# Editing an antibody against a barstar-domain protein

The starting design is an antibody Fv that sits across a helix and neighbouring loops of its target, a barstar (barnase inhibitor) domain-containing protein from Caulobacteraceae. All structures and outcomes here are computed predictions, not laboratory measurements.

Target: MKRIEIDVAACRNPKEFGRVLQEAILALPGHGSSIEAFVDSMVFGTMSELSPPYMITVNGATNPEVRAFAERLSNAIGQARLERRTRRGDDSEVVLKVA

Starting design: VH: EVQLVQSGAEVKKPGSSVKVSCKASGGTFHSRGISWVRQAPGQGLEWMGVIVLLSGYTDYAQKFQGRVTITADESTSTAYMELSSLRSEDTAVYYCARRAHTQEGEARYYWGQGTLVTVSS VL: NFMLTQPHSVSESPGKTVTISCTRSSGSIGIYSVQWYQQRPGSAPTTVIYRNSNRPSGVPDRFSGSIDSSSNSASLTISGLKTEDEADYYCQSEDTSIYLMVFGGGTKLTVL

In silico complex, binder last:
């Protein structure tokens, strides 16, 4: 299991959080900053070089908007993994943990 | 382990072209691609351009626009940088560099060994 | 479309501590990670710090990196200076929109 930590204390909005996360997963050019974009790349394996299994721990999410976005993304990843298991019979072992 | 191995040194005349190769191994050949960076004698590091193989995206520094072409051959895991209309100021060491994940999942840059290109009249 | 500015040169005695600065002209230093490279004459650059403060395996812990959001700058600190640390040092960062590498102008470290 790959374990990656990101520091988002300097992030003031979800777009800046998205930039930090894009770097961590080595997102391809044109990767968006939305929850759907990250679910597509992290759970469904598009537009990212980082291969499962991995855990990304988000540290320093003290800005409320950033924290809310990171928590929504964490939940959306879990929901998408359940859908993938149901539809495709497999999984993408990816965790986003908000510390 | 990610490794980048470049072609050997070249001596060129002004007005000609050079094509330097960079063979990647020890990882997947994709996506943040391969950048080309040069360094003239006594000078700093200068980014020239990038190719992103999965999408076919290329981008070049404005200074080199029109003279540089970066290509790749996915079947051989090899990137190429071609610089045309060579001048004496193009004498430099040319590096390829690639950002990739370590086995621990950390994203970092890996560098080729460099290729000296000498342009002499 | 931003610049990274480094001092041209720094010098210090063996055993002392030196800090090399790298100031980013636009965009937040805290969002676009900073890499530091060491380059000895005749050699390719080697990474001494990546993602602001991380050391690759084999890099001594006397090398450290930090960022300061208020001055929009990164710093490479080398403590316990040794004569073998004499080299050129470059900071580097990216812009996600085009994935290009942007280098500082480089700093020549002299160990007297």
């Amino acid at each position: 299991m790959k374990r990656i930590e990101i520091d988002v204390a300097a992030c003031r909005n979800p777009k800046e959080f998205g930039r930090v996360l894009q770097e961590a997963i080595l997102a391809l050019p044109g990767h968006g900053s939305s929850i759907e974009a990250f679910v597509d790349s992290m759970v469904f394996g598009t537009m990212s070089e980082l291969s499962p299994p991995y855990m990304i721990t988000v540290n320093g999410a003290t800005n409320p908007e950033v924290r809310a976005f990171a928590e929504r993304l964490s939940n959306a990843i879990g929901q998408a993994r359940l859908e993938r298991r149901t539809r495709r019979g497999d999984d993408s072992e990816v965790v986003l943990k908000v510390a | 382990e990610v490794q980048l191995v470049q072609s050997g040194a070249e001596v060129k005349k002004p007005g000609s072209s050079v094509k330097v190769s960079c063979k990647a191994s020890g990882g997947t050949f994709h996506s943040r691609g391969i950048s080309w960076v040069r360094q003239a004698p006594g000078q700093g590091l200068e980014w020239m351009g990038v190719i992103v193989l999965l999408s076919g995206y290329t981008d070049y520094a404005q200074k080199f626009q029109g003279r540089v072409t970066i290509t790749a051959d996915e079947s051989t895991s090899t990137a190429y940088m071609e610089l045309s209309s060579l001048r004496s100021e193009d004498t430099a060491v040319y590096y390829c560099a690639r950002r990739a994940h370590t086995q621990e999942g950390e994203a970092r840059y890996y560098w080729g060994q460099g290729t000296l290109v000498t342009v002499s009249s | 479309n931003f610049m990274l500015t480094q001092p041209h040169s720094v010098s210090e005695s063996p055993g002392k501590t030196v800090t090399i600065s790298c100031t980013r002209s636009s965009g937040s230093i805290g969002i676009y990670s900073v890499q530091w490279y060491q380059q000895r004459p005749g050699s390719a650059p080697t990474t001494v710090i990546y993602r602001n403060s991380n050391r690759p395996s084999g890099v001594p812990d006397r090398f450290s990196g930090s960022i300061d959001s208020s001055s929009n700058s990164a710093s490479l600190t080398i403590s316990g200076l040794k004569t073998e640390d004499e080299a050129d040092y470059y900071c580097q960062s990216e812009d996600t929109s085009i994935y290009l590498m942007v280098f500082g102008g480089g700093t020549k470290l002299t160990v007297l």

Numbering runs sequentially along each chain, without an antibody scheme. Light-chain Ile31 and Tyr32 lie against the target helix around Arg19. Further along it, target Glu23 forms a salt bridge with heavy-chain Arg99 and a hydrogen bond with light-chain Ser33. Several heavy-chain residues gather around target Leu26, while light-chain Tyr99 meets target Ala27 and Pro29.

Each step edits the parent, meaning the best design so far.

## Step 1

Light-chain Arg51 hydrogen-bonds to the backbone of target Glu5, and light-chain Thr96 grazes target Arg19. What happens with p.Arg51Lys and p.Thr96Ser?

Prediction: A large loss, with no reliable placement on the target. Lysine keeps the charge but lacks arginine's broad hydrogen-bonding group, which may matter, although either edit could be responsible.

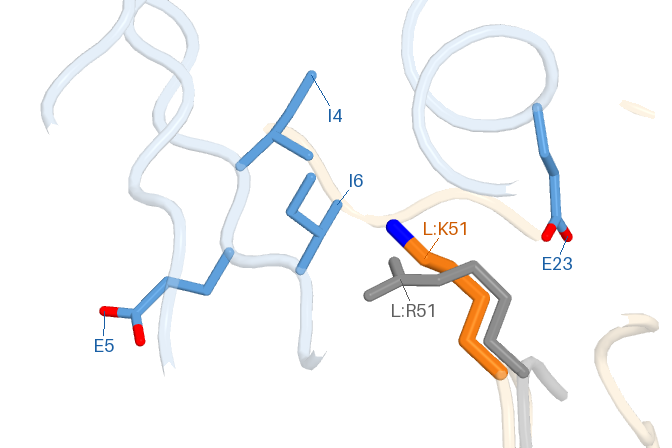
Light-chain p.Arg51Lys, with the old side chain gray, the new one orange, and target Ile4, Glu5, Ile6 and Glu23 blue. Here and below, any dashes link polar atoms that lie close in one sampled model; some don't hold up in repeat predictions, and the text doesn't count them.

## Step 2

Heavy-chain Leu54 rests against target Leu28, and light-chain Ser33 hydrogen-bonds to target Glu23. How do p.Leu54Val and p.Ser33Lys fare together?

Prediction: The pair is predicted to weaken binding greatly, leaving the complex uncertain. Valine may fall short of target Leu28, or lysine may be too long for its site despite complementing the glutamate's charge.

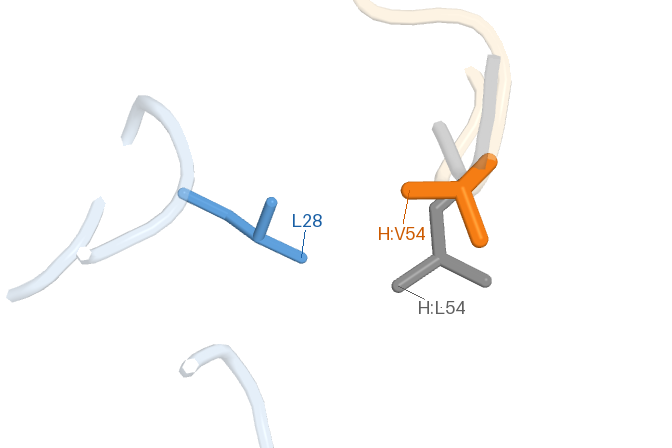
Heavy-chain p.Leu54Val beside target Leu28.

## Step 3

Heavy-chain Glu104 and Gly105, in CDR-H3, skim a target strand, the first at Lys2 and Arg3, the second at Lys2 and Ile4. What comes of p.Glu104Tyr with p.Gly105Ile?

Prediction: The edits are expected to hurt, and the new contacts cannot be trusted. Losing an acid near basic residues, or glycine's flexibility, could account for this.

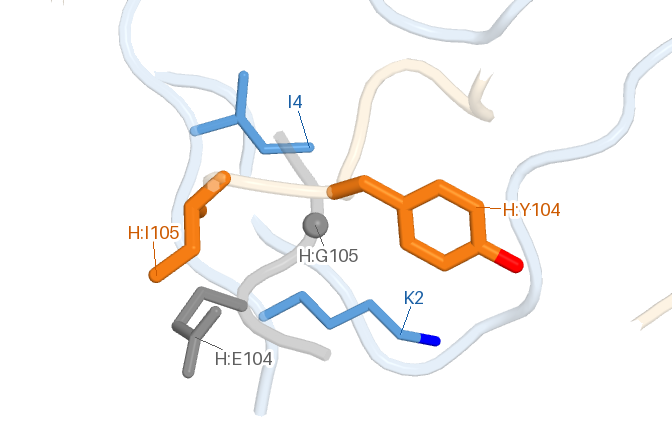
Heavy-chain p.Glu104Tyr and p.Gly105Ile, overlaid on the parent's pose near target Lys2 and Ile4.

## Step 4

What if heavy-chain p.Leu54Phe enlarges the residue touching target Leu28, while light-chain p.Ser33Lys replaces the serine bonded to target Glu23?

Prediction: The variant is far inferior by the score and has no dependable placement. Lysine is common to this step and step 2, which casts suspicion on it without isolating it.

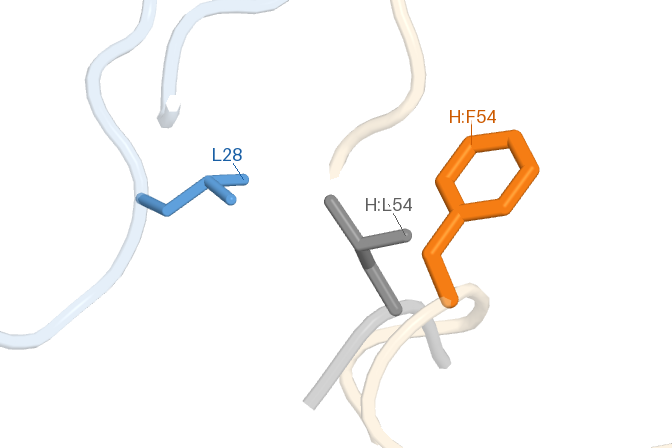
Heavy-chain p.Leu54Phe, overlaid on the parent's pose beside target Leu28.

## Step 5

Light-chain p.Ser33Gly removes the side chain that hydrogen-bonds to target Glu23. What does this edit do alone?

Prediction: The modelled interface deteriorates sharply, with no clear binding arrangement. The serine probably contributes through its hydroxyl, or by keeping CDR-L1 less flexible than glycine does.

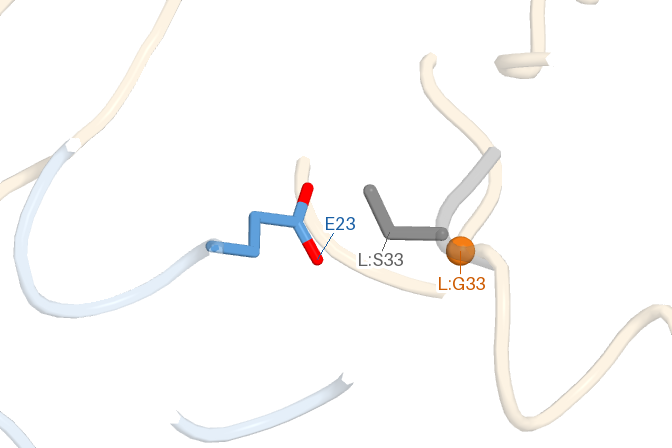
Light-chain p.Ser33Gly beside target Glu23.

## Step 6

Heavy-chain Arg32 leans on target Leu26 and makes a backbone hydrogen bond to target Glu49, while light-chain Ser28 has no lasting contact. What follows from p.Arg32Leu and p.Ser28Asn?

Prediction: The pair is predicted to strengthen binding, and this variant becomes the parent. Heavy-chain Leu32 only brushes target Glu49, but light-chain Asn28 touches target Arg12 and hydrogen-bonds to target Glu16 and the Ala10 backbone. Light-chain Asp95 also gains a backbone hydrogen bond to target Arg19, and light-chain Ile98 meets target Glu23 and Leu26. The amide's longer reach is a plausible cause, though the credit cannot be divided between the edits.

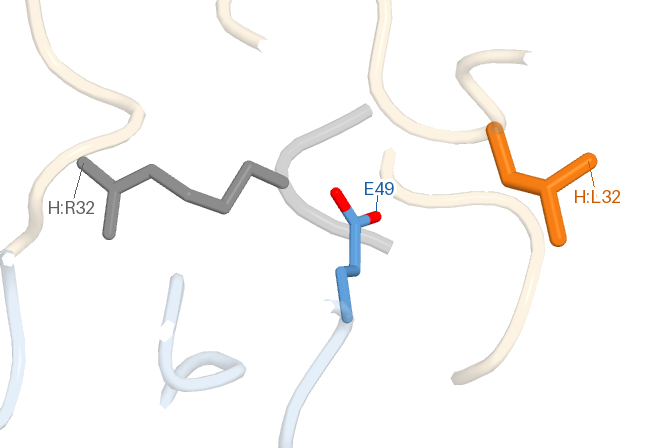
Heavy-chain p.Arg32Leu near target Glu49, with the old binder overlaid on the new pose.

## Step 7

Heavy-chain Tyr57 lies against target Pro29, and light-chain Glu94 now forms a salt bridge with target Arg19. How does the design respond to p.Tyr57Phe and p.Glu94Thr?

Prediction: A loss, with the antibody sitting differently. Heavy-chain Phe57 contacts target Pro29 and Gly30, while light-chain Thr94 meets target Glu49. The salt bridge may have helped orient the parent, although the missing tyrosine hydroxyl could also matter.

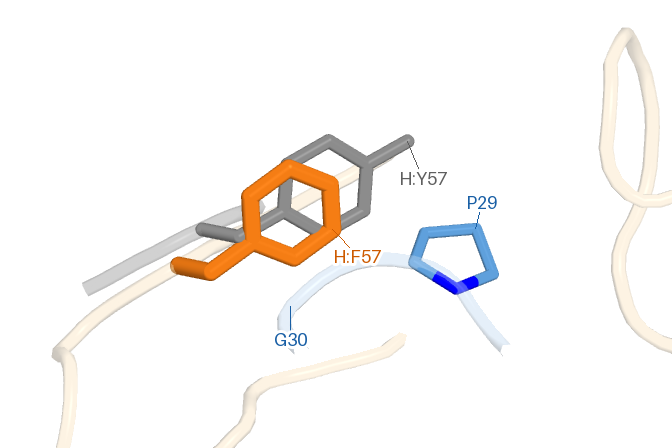
Heavy-chain p.Tyr57Phe near target Pro29 and Gly30, with the old binder overlaid on the new pose.

## Step 8

Light-chain Thr96, in CDR-L3, makes only glancing contact with target Arg19. What is the effect of p.Thr96Asp?

Prediction: The edit is expected to help and is carried forward. Light-chain Asp96 makes a backbone hydrogen bond to target Arg19, which light-chain Ile98 now touches too. Light-chain Arg51 trades its bond to target Glu5 for a salt bridge with target Glu23, and light-chain Ser33 settles against that glutamate. An acid likely suits the nearby target arginine, and the rearranged contacts may add to the benefit.

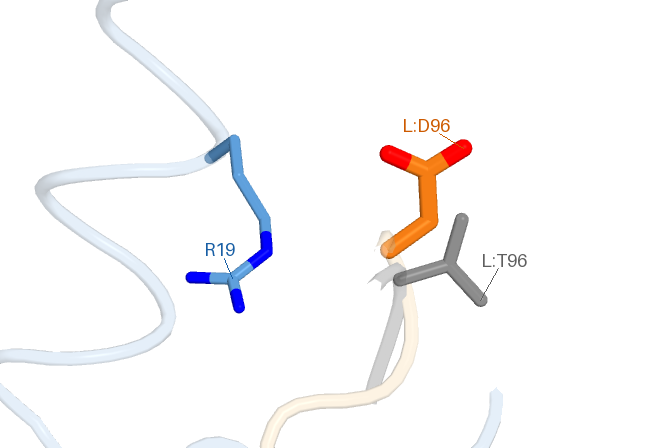
Light-chain p.Thr96Asp beside target Arg19.

## Step 9

Heavy-chain Tyr57 touches target Pro29, while light-chain Ile31 nestles among target Cys11, Glu16, Arg19 and Val20. Where do p.Tyr57Glu and p.Ile31Leu lead?

Prediction: Binding is predicted to weaken greatly, and no trustworthy complex emerges. Glutamate offers the proline no ring to lie against, and leucine's different branching may fit the helix less well.

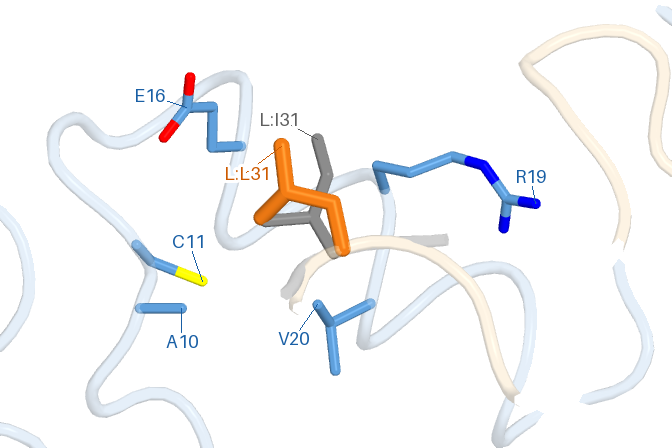
Light-chain p.Ile31Leu among target Ala10, Cys11, Glu16, Arg19 and Val20.

## Step 10

Heavy-chain Val52 also contacts target Pro29. What if p.Val52Ile accompanies light-chain p.Ile31Gln, which replaces the isoleucine touching target Cys11, Glu16, Arg19 and Val20?

Prediction: A large loss, with the antibody's position unresolved. Glutamine may be too polar for this partly hydrophobic patch, or the added heavy-chain bulk may crowd the proline.

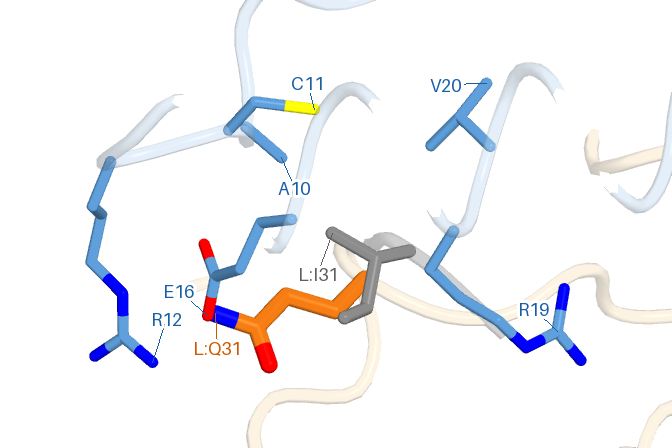
Light-chain p.Ile31Gln, overlaid on the parent's pose among target Ala10, Cys11, Arg12, Glu16, Arg19 and Val20.

## Step 11

Light-chain Tyr32 lies along target Arg19. What does the larger ring of p.Tyr32Trp do?

Prediction: The modelled interface deteriorates severely. Tryptophan still meets target Arg19, but heavy-chain Val52 loses target Pro29, light-chain Ile31 loses target Cys11, and light-chain Ser33 loses target Glu23. The extra bulk seems to disturb the fit well beyond its own site.

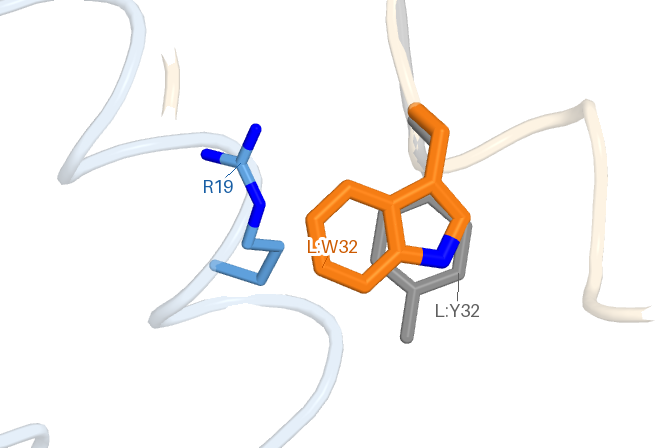
Light-chain p.Tyr32Trp beside target Arg19.

## Step 12

Heavy-chain Tyr57 sits against target Pro29, and light-chain Gly30 just reaches target Ala10. How do p.Tyr57Trp and p.Gly30Met compare with the parent?

Prediction: They are far inferior by the score, with no reliable binding geometry. Both add bulk where room may be limited, and replacing glycine could also reshape CDR-L1.

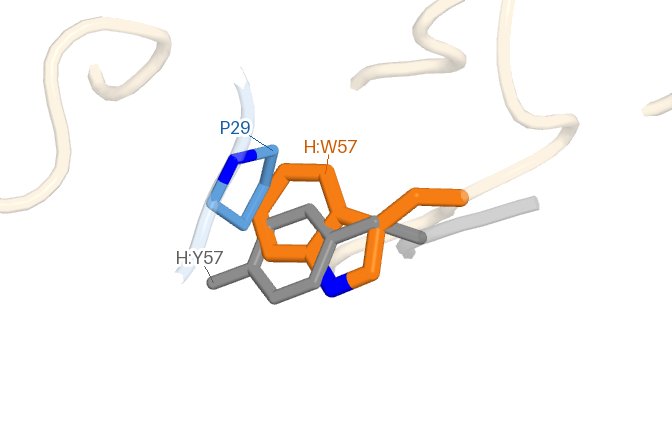
Heavy-chain p.Tyr57Trp beside target Pro29.

## Step 13

Heavy-chain His30 has no consistent partner, while heavy-chain His101 hydrogen-bonds to the backbone of target Ala24 and touches target Leu26 and Leu50. What results from p.His30Arg and p.His101Val?

Prediction: The modelled interface improves, and both edits enter the parent. Heavy-chain Val101 keeps both leucine contacts without the hydrogen bond, and heavy-chain Arg30 grazes target Glu49 and Ser51. Some contacts disappear: heavy-chain Val52 with target Pro29, heavy-chain Arg99 with target Leu26, and the bond from light-chain Asp96 to target Arg19. Valine may suit the hydrophobic leucines, and arginine the nearby acid, but neither is tested alone.

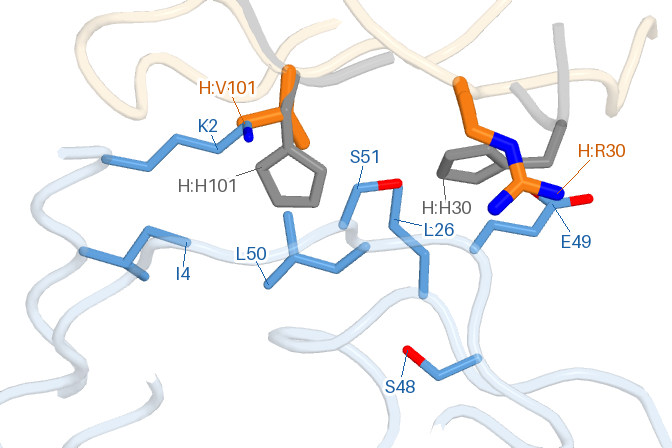
Heavy-chain p.His30Arg and p.His101Val, with target residues including Leu26, Glu49, Leu50 and Ser51.

## Step 14

Light-chain Ser33 rests against target Glu23. What happens when p.Ser33Arg places a positive charge there?

Prediction: The edit is expected to hurt badly. Yet arginine keeps the contact and adds a salt bridge to target Glu23, while light-chain Asn28 gains contact with target Arg12. These contacts do not explain the loss. Accommodating a long side chain may be costly here, which would also fit the lysine variants.

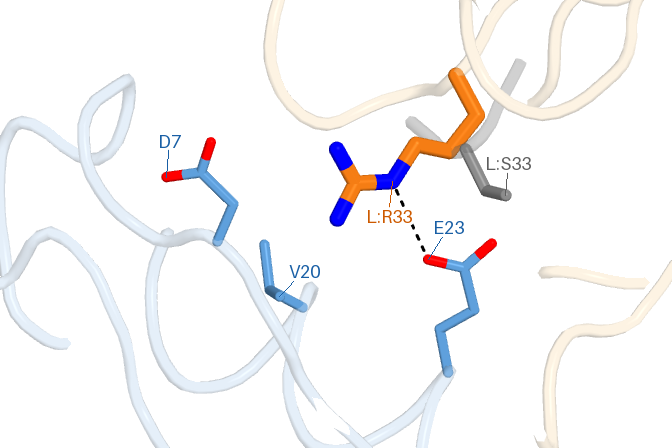
Light-chain p.Ser33Arg near target Asp7, Val20 and Glu23.

## Step 15

Heavy-chain Tyr57, in CDR-H2, lies against target Pro29. How does p.Tyr57Leu fare by itself?

Prediction: A large loss. Leucine finds no stable partner, and heavy-chain Glu104 loses its backbone-to-backbone hydrogen bond with target Arg3. Tyrosine's particular shape and reach probably suit the proline, consistent with the losses when phenylalanine, glutamate or tryptophan replaces it in paired edits.

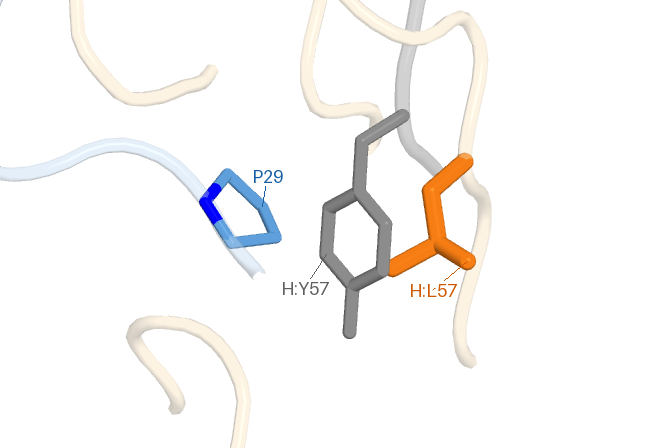
Heavy-chain p.Tyr57Leu beside target Pro29.

## Which design ranks highest?

The design from step 13 ranks highest. It is far superior to the start by the score, and its interface is modelled with confidence. It carries heavy-chain p.His30Arg, p.Arg32Leu and p.His101Val, with light-chain p.Ser28Asn and p.Thr96Asp.

Final design: VH: EVQLVQSGAEVKKPGSSVKVSCKASGGTFRSLGISWVRQAPGQGLEWMGVIVLLSGYTDYAQKFQGRVTITADESTSTAYMELSSLRSEDTAVYYCARRAVTQEGEARYYWGQGTLVTVSS VL: NFMLTQPHSVSESPGKTVTISCTRSSGNIGIYSVQWYQQRPGSAPTTVIYRNSNRPSGVPDRFSGSIDSSSNSASLTISGLKTEDEADYYCQSEDDSIYLMVFGGGTKLTVL

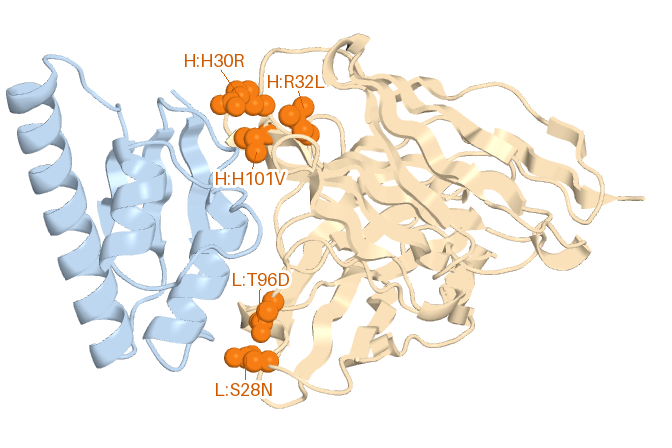
The whole final complex, with the target pale blue, the binder pale orange, and side chains that differ from the start as orange spheres.

## What does this target want from a binder?

Along the target helix, the predictions favor complementary charges and a close fit. Heavy-chain Arg99 and light-chain Arg51 form salt bridges with target Glu23, with the small light-chain Ser33 alongside. Target Arg19 takes a salt bridge from light-chain Glu94, an aromatic neighbour in light-chain Tyr32 and a backbone hydrogen bond from light-chain Asp95. Aspartate is also favored at light-chain position 96. Near target Glu16, light-chain Asn28 supplies hydrogen bonds and light-chain Ile31 a branched hydrophobic surface.

On the target loops, the predictions favor hydrophobic and aromatic partners: heavy-chain Val101 against target Leu26 and Leu50, and heavy-chain Tyr57 and light-chain Tyr99 against target Pro29.

The clearest things to avoid come from single edits: glycine or arginine at light-chain 33, tryptophan at light-chain 32, and leucine at heavy-chain 57. Paired edits argue less directly against lysine at light-chain 33 and against replacing light-chain Ile31, Arg51 or Glu94. In these models, an added salt bridge or a larger ring is no guarantee of a better interface.